# Substitutions in an antibody Fv against a cupin barrel protein

The starting design was an antibody Fv directed at a Cupin 2 conserved barrel domain-containing protein from Pseudomonadota.

Starting design: VH: QVQLQQSGTELVMPGASVKMSCKASGYNVKKYPMHWVKQRPGQGLEWIGSIFFRFSEASHNEKFKGKATLTVDESSSTAYMQLSSLTSEDSAVYFCSRLVSGKEGKGYWGQGTSVTVSS VL: DIVLTQSPAILSVSPGERVSFSCRASQNIDDFLHWYQQRTNESPRLIIKYANTLESGIPSRFSGSGSGTDFTLSINSVESEDIADYYCQQNWNEPRTFGGGTKLELK

Target sequence: MTMRIHVHAELAGDYDLRDLDTFRLDGAHEIKTGIVRIAKGTRSPAAGLRALADHEIGYVVSGKVRVETEAGVLDVSCGDTLIASPDIPHATTALEDTVIFFALAIRCKVE

The predicted pose of the binder on its target:
């Protein structure tokens, strides 16, 4: 059992995604964590809407984003947490220069 | 010191395809999408689409789906655009650009590639 | 698609005069509006970003204002080097779109 620290790294550019850690939970699940910078006016995905097979938790560290879904559009601001269930198509556009910490709850393949 | 150097003038026949290039230097291409813009003589500017180097993920203006194909080569920091089934409507200058995004972002443009489709 | 309507199509002014360029968006785009200058046989050059922020290296005689749907580019004392076409561009939604342009001429 170890303690790891990911010290602050300068994030730059229009889209700068950094993987932090992936660790296995009991059973067949993993947690993947990362941090992303999305510059004002930048969209992810570049086109359309994207659904992930995993639960997604996103915390807006700074900035503001517009989230597009099939049901409509909503804003997510600094201090807010976005939780996306599996298979919900969405896209994110930064309304301000934005940094998001995210975690994905991943079901491992059974062998 | 950011530079976008585009390939040279193309004279092509109707129905053919052309592939042009845009070599980026002076910045980390993985962190910025490359945009492509069309300008016909005496007309304004029209956004064709964009592509991220890191993901090779393209977005197109619906008008250009099927006409323009965007690709990248990360190792050479070069973006490409291929135009297919050329007609006289495709005769234009085509720019690659790092369009402004973010409050501190800067805009950069290539010198343009002139395409003339002979009649 | 967001339509950007620029007016007038042509501005003719004397050196030293103040000139203003108009750009109207078909919907609210907050401050996601940028201004470009294009001289004959040159690539476009960014002048103003996000409605009112002057790009580095651009003379202070240029300024931008507006938000929402109505935007203005101004030159407070036109010089001969300012002869060019001027375009507005939005990055609120895709597709990114440009205005039709305004040509600046000196009399």
């Amino acid at each position: 059992m170890t303690m790891r620290i990911h010290v602050h790294a300068e994030l730059a550019g229009d889209y700068d995604l950094r993987d932090l850690d992936t660790f296995r939970l009991d059973g067949a699940h993993e947690i993947k964590t990362g941090i992303v910078r999305i510059a004002k006016g930048t969209r992810s995905p570049a086109a359309g809407l994207r659904a992930l097979a995993d639960h997604e938790i996103g915390y807006v560290v700074s900035g503001k984003v517009r989230v597009e879904t099939e049901a409509g559009v909503l804003d997510v601001s600094c201090g807010d947490t976005l939780i996306a269930s599996p298979d919900i198509p969405h896209a994110t556009t930064a309304l301000e220069d934005t940094v998001i910490f995210f975690a994905l709850a991943i079901r491992c393949k059974v062998e | 010191q950011v530079q976008l150097q585009q390939s040279g003038t193309e004279l092509v026949m109707p129905g053919a395809s052309v592939k042009m290039s845009c070599k980026a230097s002076g910045y980390n291409v993985k962190k910025y999408p490359m945009h492509w813009v069309k300008q016909r003589p005496g007309q304004g500017l029209e956004w064709i689409g964009s592509i991220f180097f890191r993901f090779s993920e393209a977005s197109h203006n619906e008008k250009f789906k099927g006409k323009a194909t965007l690709t990248v080569d990360e190792s050479s920091s070069t973006a490409y655009m291929q135009l297919s089934s050329l007609t006289s409507e495709d005769s234009a200058v085509y720019f690659c650009s790092r369009l402004v995004s973010g409050k501190e972002g800067k805009g950069y443009w290539g010198q343009g590639t002139s395409v003339t489709v002979s009649s | 698609d967001i339509v950007l309507t620029q007016s007038p199509a042509i501005l003719s002014v004397s050196p030293g005069e103040r000139v203003s360029f108009s750009c109207r968006a078909s919907q609210n785009i907050d401050d996601f509006l940028h201004w470009y200058q294009q001289r004959t046989n040159e690539s476009p050059r960014l002048i103003i970003k996000y409605a009112n922020t002057l790009e580095s290296g651009i003379p202070s005689r240029f300024s931008g204002s507006g938000s929402g749907t109505d935007f203005t580019l101004s030159i407070n004392s036109v010089e001969s080097e300012d002869i060019a076409d001027y375009y507005c561009q939005q990055n609120w939604n895709e597709p990114r779109t440009f205005g039709g342009g305004t040509k600046l001429e000196l009399k």

Every structure, and every verdict on whether binding rose, fell or held, was computed rather than measured. Residues are numbered sequentially along each chain, not by an antibody scheme, and "heavy" and "light" denote the binder's chains.

In CDR-H1, heavy Lys31 made backbone hydrogen bonds with target Asp14 and Tyr15 and a salt bridge with target Asp16, while heavy Tyr32 and Pro33 rested on target Asp14. In CDR-H2, heavy Phe52 and Phe55 lay against target Tyr15, and heavy Glu57 paired with target Arg50. The chains converged on target Lys40, which met the backbone of heavy Gly102 along with light Asp31, Phe32 and Tyr50. Light Trp92 and Asn93 hydrogen-bonded to target Arg66.

Round 1. Once heavy F52N was introduced, the Fv became a weaker binder in the prediction. Heavy Phe52 had lain against target Tyr15 and Ala46, whereas the small, polar asparagine found no lasting contact. Heavy Glu57 also stopped packing against target Pro45 and Ala46, suggesting that the ring helped seat CDR-H2. The start remained the working design.

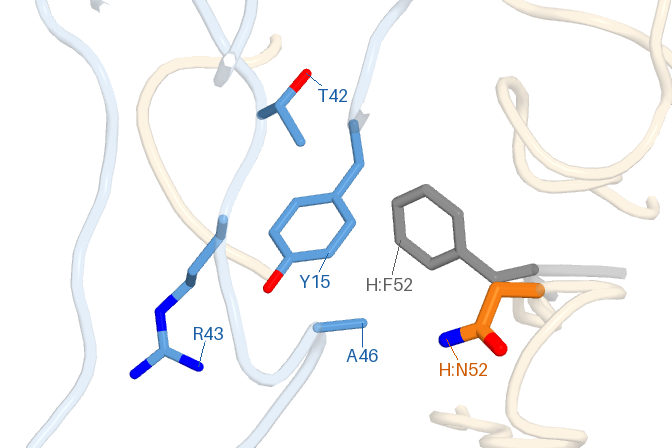
Heavy F52N near target Tyr15, Thr42, Arg43 and Ala46, with the old side chain gray, the new one orange and target residues blue. Each close-up shows one of several predicted models, with close polar atoms joined by dashes; the text counts only contacts that most of the models share.

Round 2. The heavy K103R and light R96K substitutions reduced predicted affinity. Heavy Arg103 kept the backbone hydrogen bond to target Asp97 but placed its positive charge near target Lys40. Light Arg96 had grazed target Gly41, and lysine there made no stable contact. Either change could have been responsible, and both were dropped.

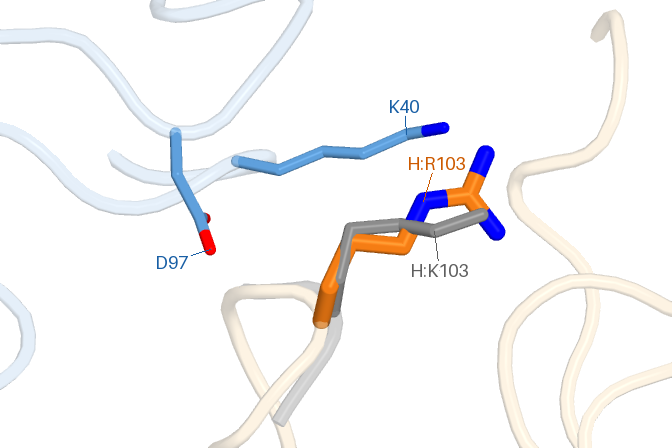
Heavy K103R beside target Lys40 and Asp97.

Round 3. For this binder, heavy F55Y with light Y50W was predicted to help binding. Light Trp50 still lay against target Lys40 but lacked tyrosine's hydrogen bond to that residue's backbone. Heavy Tyr55 lost the contact with target Tyr15, and heavy Phe52 the one with target Ala46. A broad indole may cover a lysine side chain better, but the contacts did not explain the gain, and neither substitution was tested alone. Both entered the working design.

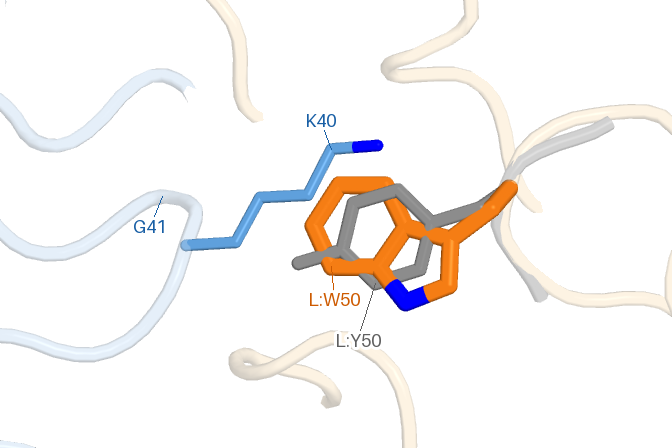
Light Y50W beside target Lys40 and Gly41.

Round 4. The variant with heavy K103P and light W50Y was predicted to perform worse than the working design. Proline, which has no backbone NH, gave up the hydrogen bond from heavy Lys103 to target Asp97 and leaned on target Lys40 instead. Light Tyr50 recovered its bond to the target Lys40 backbone, and heavy Phe52 regained target Ala46, yet these gains apparently did not compensate. The pair was discarded.

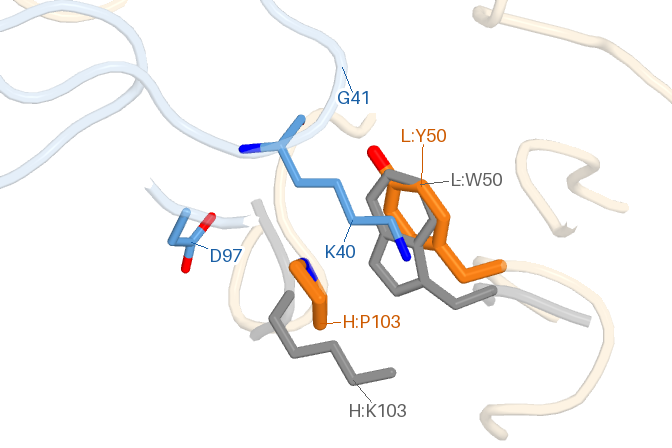
Light W50Y and heavy K103P with target Lys40, Gly41 and Asp97.

Round 5. With heavy Y32L in place, modelled binding weakened. Leucine touched target Gly13 and Asp14 as tyrosine had, but heavy Glu57 lost its salt bridge to target Arg50, and heavy Ser59 its packing against target Ala46. A flat ring over this target loop may help orient the heavy chain, and tyrosine stayed.

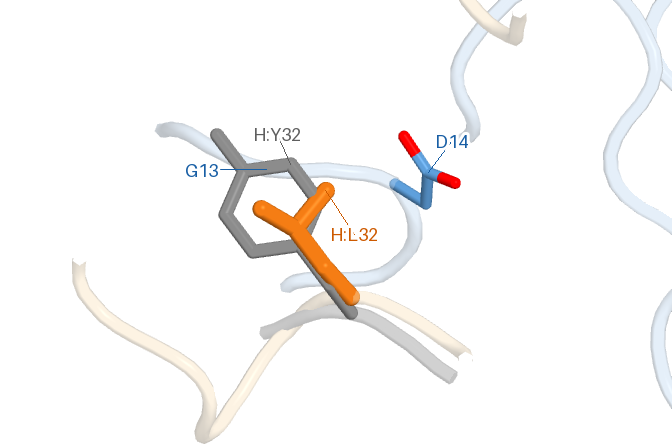
Heavy Y32L beside target Gly13 and Asp14.

Round 6. The heavy S101A substitution enhanced predicted affinity. Serine at this CDR-H3 position had only brushed target Asp14, Lys40 and Thr42. Alanine did likewise and also grazed target Ala39, while heavy Phe52 regained target Ala46. A hydroxyl is costly to shield from water without a hydrogen-bond partner, so removing it may have eased that cost. Alanine was carried forward.

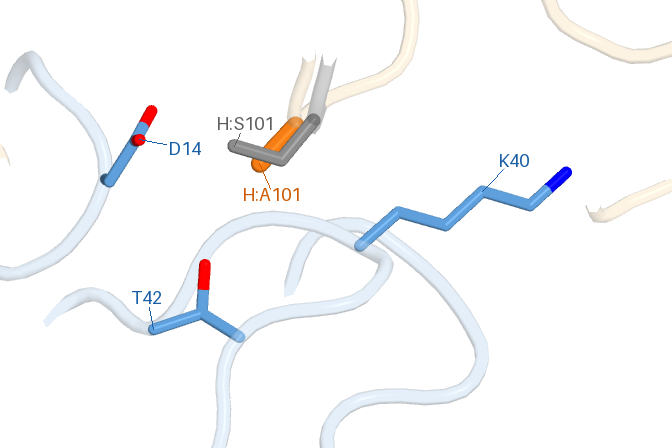
Heavy S101A among target Asp14, Lys40 and Thr42.

Round 7. Light W50Y together with light W92R was predicted to hinder binding. Light Trp92 had packed against target Leu95 and bonded through its backbone to target Arg66. Arginine did neither and brought a like charge near target Arg66, which also lost its bond to light Asn93. Light Tyr50 again bonded to the target Lys40 backbone. Repulsion was a plausible cause, though inseparable from the loss of light Trp50, and neither substitution was kept.

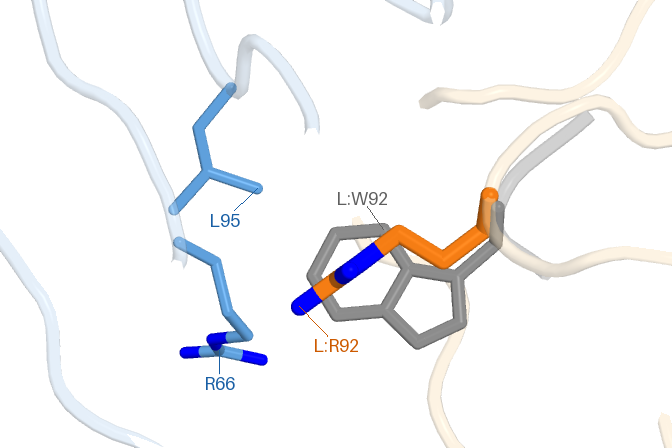
Light W92R beside target Arg66 and Leu95.

Round 8. Against the target, the heavy P33F variant was computed to outperform the working design. Proline had contacted only target Asp14. Phenylalanine kept that contact, reached target Thr42 and Ala46, and added a backbone hydrogen bond to target Asp14, so both the larger ring and the freed NH probably contributed. Heavy Lys31 gained target Ala12 and heavy Tyr55 gained target Tyr15, while heavy Phe52 and Ser59 gave up some contacts with the target's Ala46–Ala47 loop. The substitution joined the working design.

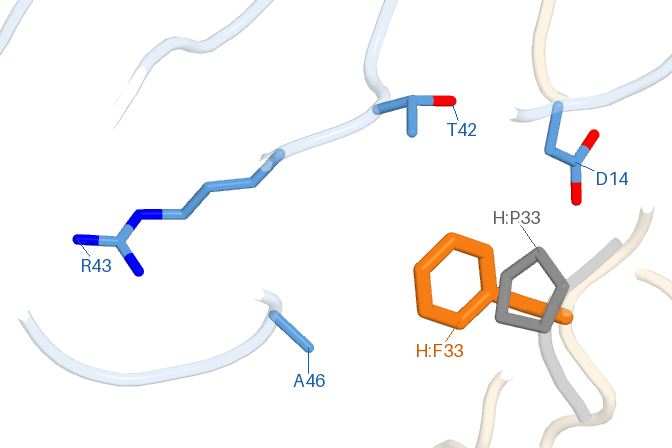
Heavy P33F with target Asp14, Thr42, Arg43 and Ala46.

Round 9. Once heavy S59V and G102W were introduced, predicted binding became far weaker. Valine kept serine's contact with target Ala46 and added target Ala47. Tryptophan lay against target Asp97, but glycine's backbone bond with target Lys40 vanished, and heavy Lys31, Tyr32 and Glu57 also lost contacts. Bulk in CDR-H3 may have shifted the heavy chain, although valine could not be cleared. Both were rejected.

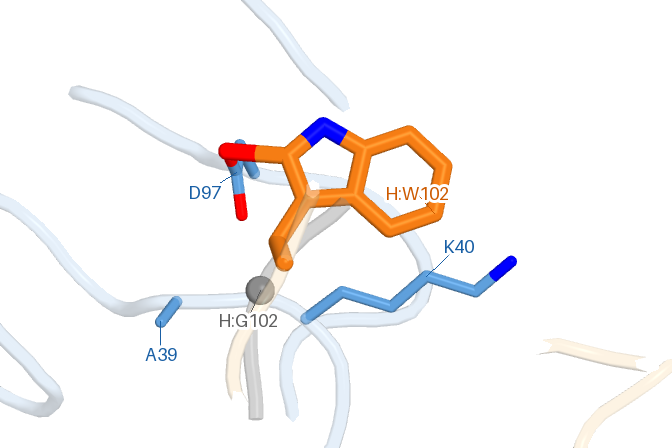
Heavy G102W near target Ala39, Lys40 and Asp97.

Round 10. The heavy K103P and light W50Y substitutions, retried on the updated working design, reduced predicted affinity again. Proline traded the bond to target Asp97 for packing against target Lys40, and tyrosine bonded to that lysine's backbone. Heavy Lys31 also left target Ala12. The intervening changes had not rescued the pair, which was set aside.

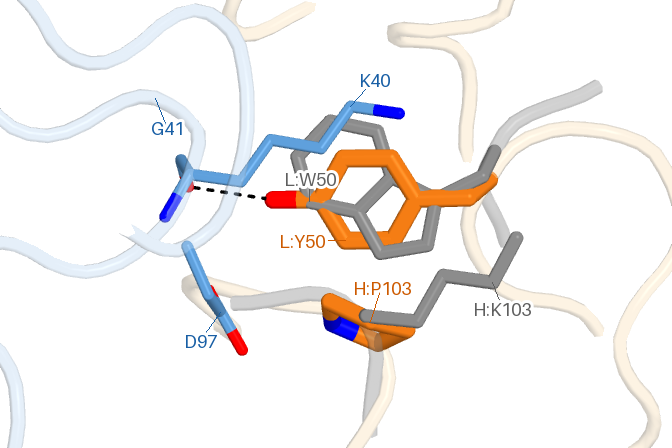
Light W50Y and heavy K103P around target Lys40, Gly41 and Asp97.

Round 11. For this binder, heavy E57I hindered modelled binding. Glutamate had packed against target Pro45 and Ala46, hydrogen-bonded to the latter's backbone and formed a salt bridge with target Arg50. Isoleucine held none of these contacts. This patch seemed to need a polar, charged tip that a branched hydrocarbon cannot supply, and glutamate was retained.

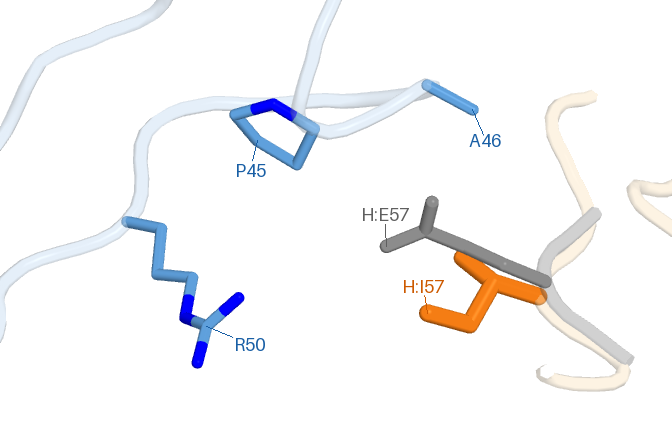
Heavy E57I beside target Pro45, Ala46 and Arg50.

Round 12. The heavy S59N variant was predicted to perform on par with the working design. Serine had simply rested on target Ala46, while asparagine added a bond to its backbone and a contact with target Ala47. These may only have repaid the cost of stripping water from the amide. Serine stayed.

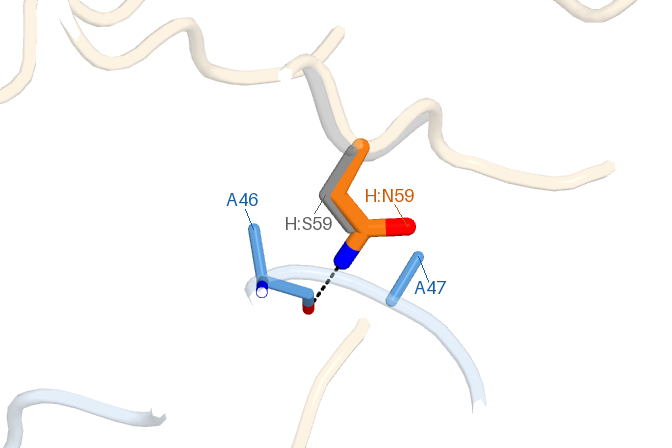
Heavy S59N beside target Ala46 and Ala47.

Round 13. With light W50R, the Fv became a far weaker binder in the prediction. Tryptophan had covered target Lys40, but the variant could not be placed reliably, so its contacts were unknown. Repulsion between arginine and that lysine was a reasonable guess. The working design kept tryptophan.

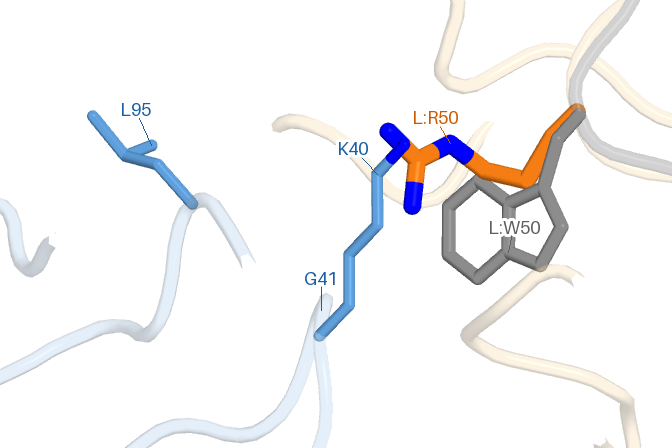
Light W50R, laid onto the earlier design's pose, with target Lys40, Gly41 and Leu95.

Round 14. The heavy K31N substitution was about neutral for predicted affinity. Asparagine preserved the backbone bonds with target Asp14 and Tyr15, replaced the salt bridge to target Asp16 with a hydrogen bond, and packed against target Tyr15 in place of Ala12. It also removed a positive charge near target Arg18, which may have balanced the lost salt bridge. Lysine remained.

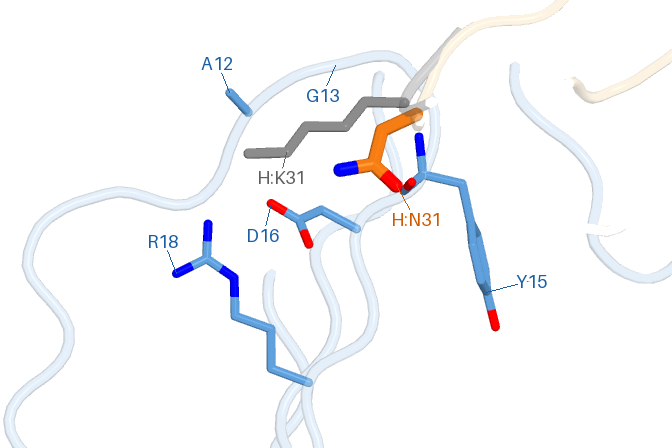
Heavy K31N with target Ala12, Gly13, Tyr15, Asp16 and Arg18.

Round 15. Light N91S was computed to be roughly binding-neutral. Asparagine and serine each only skimmed target Gly41, so this CDR-L3 side chain seemed to contribute little. The substitution was not adopted.

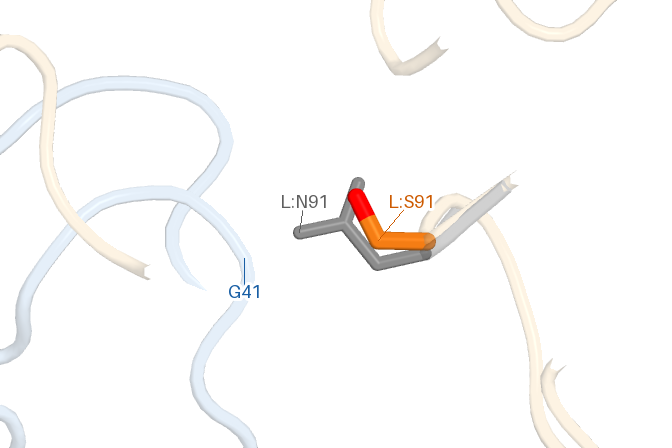
Light N91S beside target Gly41.

Round 16. The variant carrying heavy Y32W and light N91Y roughly matched the working design in the prediction. Tryptophan covered target Gly13 and Asp14 as tyrosine had, consistent with a preference for a ring there. Light Tyr91 made fuller contact with target Gly41, but light Asn93 lost its bond to target Arg66 and heavy Lys31 left target Ala12. Gains and losses may have cancelled, and neither substitution was kept.

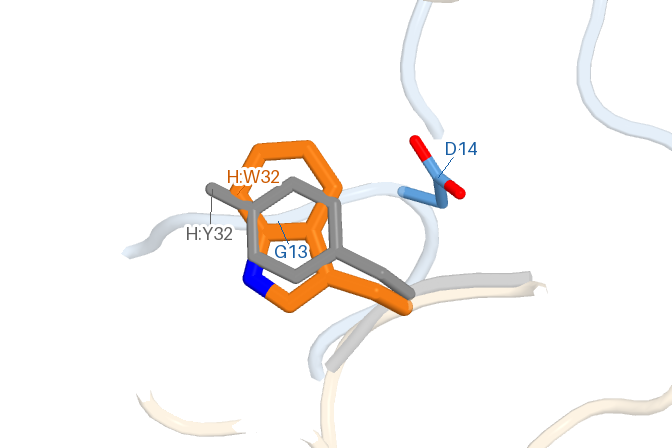
Heavy Y32W beside target Gly13 and Asp14.

Round 17. Once light W92F was introduced, predicted binding was neither tighter nor weaker. Phenylalanine merely brushed target Arg66, without tryptophan's backbone bond to it or the packing against target Leu95. Those contacts thus looked dispensable, pointing to the added charge or to light W50Y as the likelier problem in round 7. Tryptophan was left in place.

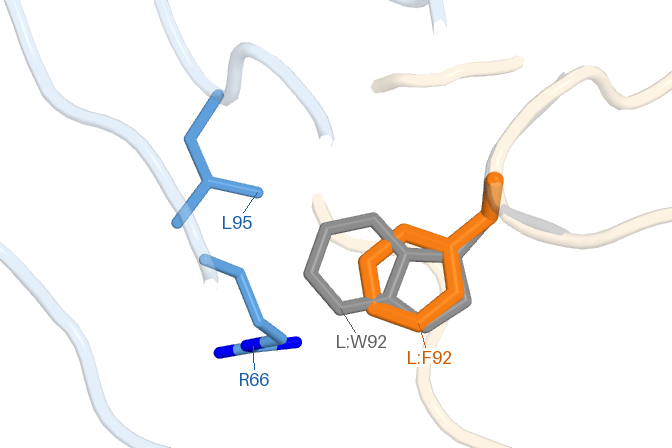
Light W92F beside target Arg66 and Leu95.

Round 18. The heavy E57D and G102S substitutions reduced predicted affinity. The shorter aspartate still held target Ala46 but no longer reached target Pro45 or Arg50. Serine touched target Ala39 and lost glycine's backbone bond with target Lys40. Heavy Lys103 settled against target Lys40, while light Phe32 lost target Gly41 and light Asn93 lost target Arg66. Either substitution could have accounted for the decline, and both were dropped.

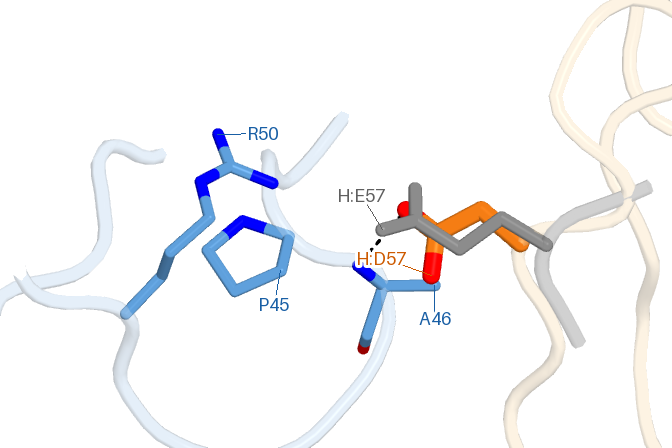
Heavy E57D beside target Pro45, Ala46 and Arg50.

The best design overall was the one reached in round 8, carrying heavy P33F, F55Y and S101A and light Y50W. It was predicted to bind far better than the start, and its interface was modelled with confidence.

Final design: VH: QVQLQQSGTELVMPGASVKMSCKASGYNVKKYFMHWVKQRPGQGLEWIGSIFFRYSEASHNEKFKGKATLTVDESSSTAYMQLSSLTSEDSAVYFCSRLVAGKEGKGYWGQGTSVTVSS VL: DIVLTQSPAILSVSPGERVSFSCRASQNIDDFLHWYQQRTNESPRLIIKWANTLESGIPSRFSGSGSGTDFTLSINSVESEDIADYYCQQNWNEPRTFGGGTKLELK

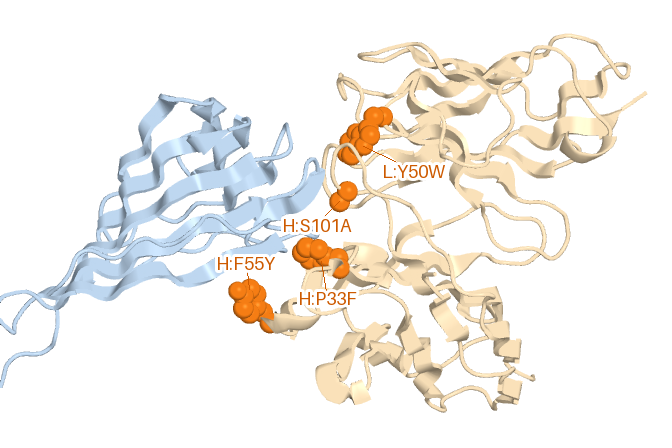
The final complex, with the target pale blue, the binder pale orange and the side chains that differ from the start as orange spheres.

Along target Gly13 to Asp16, the predictions favored aromatic side chains supported by backbone hydrogen bonds: phenylalanine at heavy 33 and 52, and a ring rather than leucine at heavy 32. Heavy Tyr55 also covered this stretch, although its own benefit was never isolated. At heavy 57 they favored glutamate, with the charge and length to reach target Arg50.

Around target Lys40, the favored arrangement combined alanine at heavy 101, backbone bonds from heavy Gly102 and Lys103, and tryptophan at light 50. Light Asp31 and Phe32 completed that site but were never varied. Heavy 31 and 59 tolerated asparagine, light 91 serine and light 92 phenylalanine, all without predicted gain.

The predictions argued against arginine at light 50, facing target Lys40, and against asparagine at heavy 52 or isoleucine at heavy 57. On the weaker evidence of paired substitutions, they also disfavored arginine at light 92, a side chain at heavy 102, and proline or arginine at heavy 103.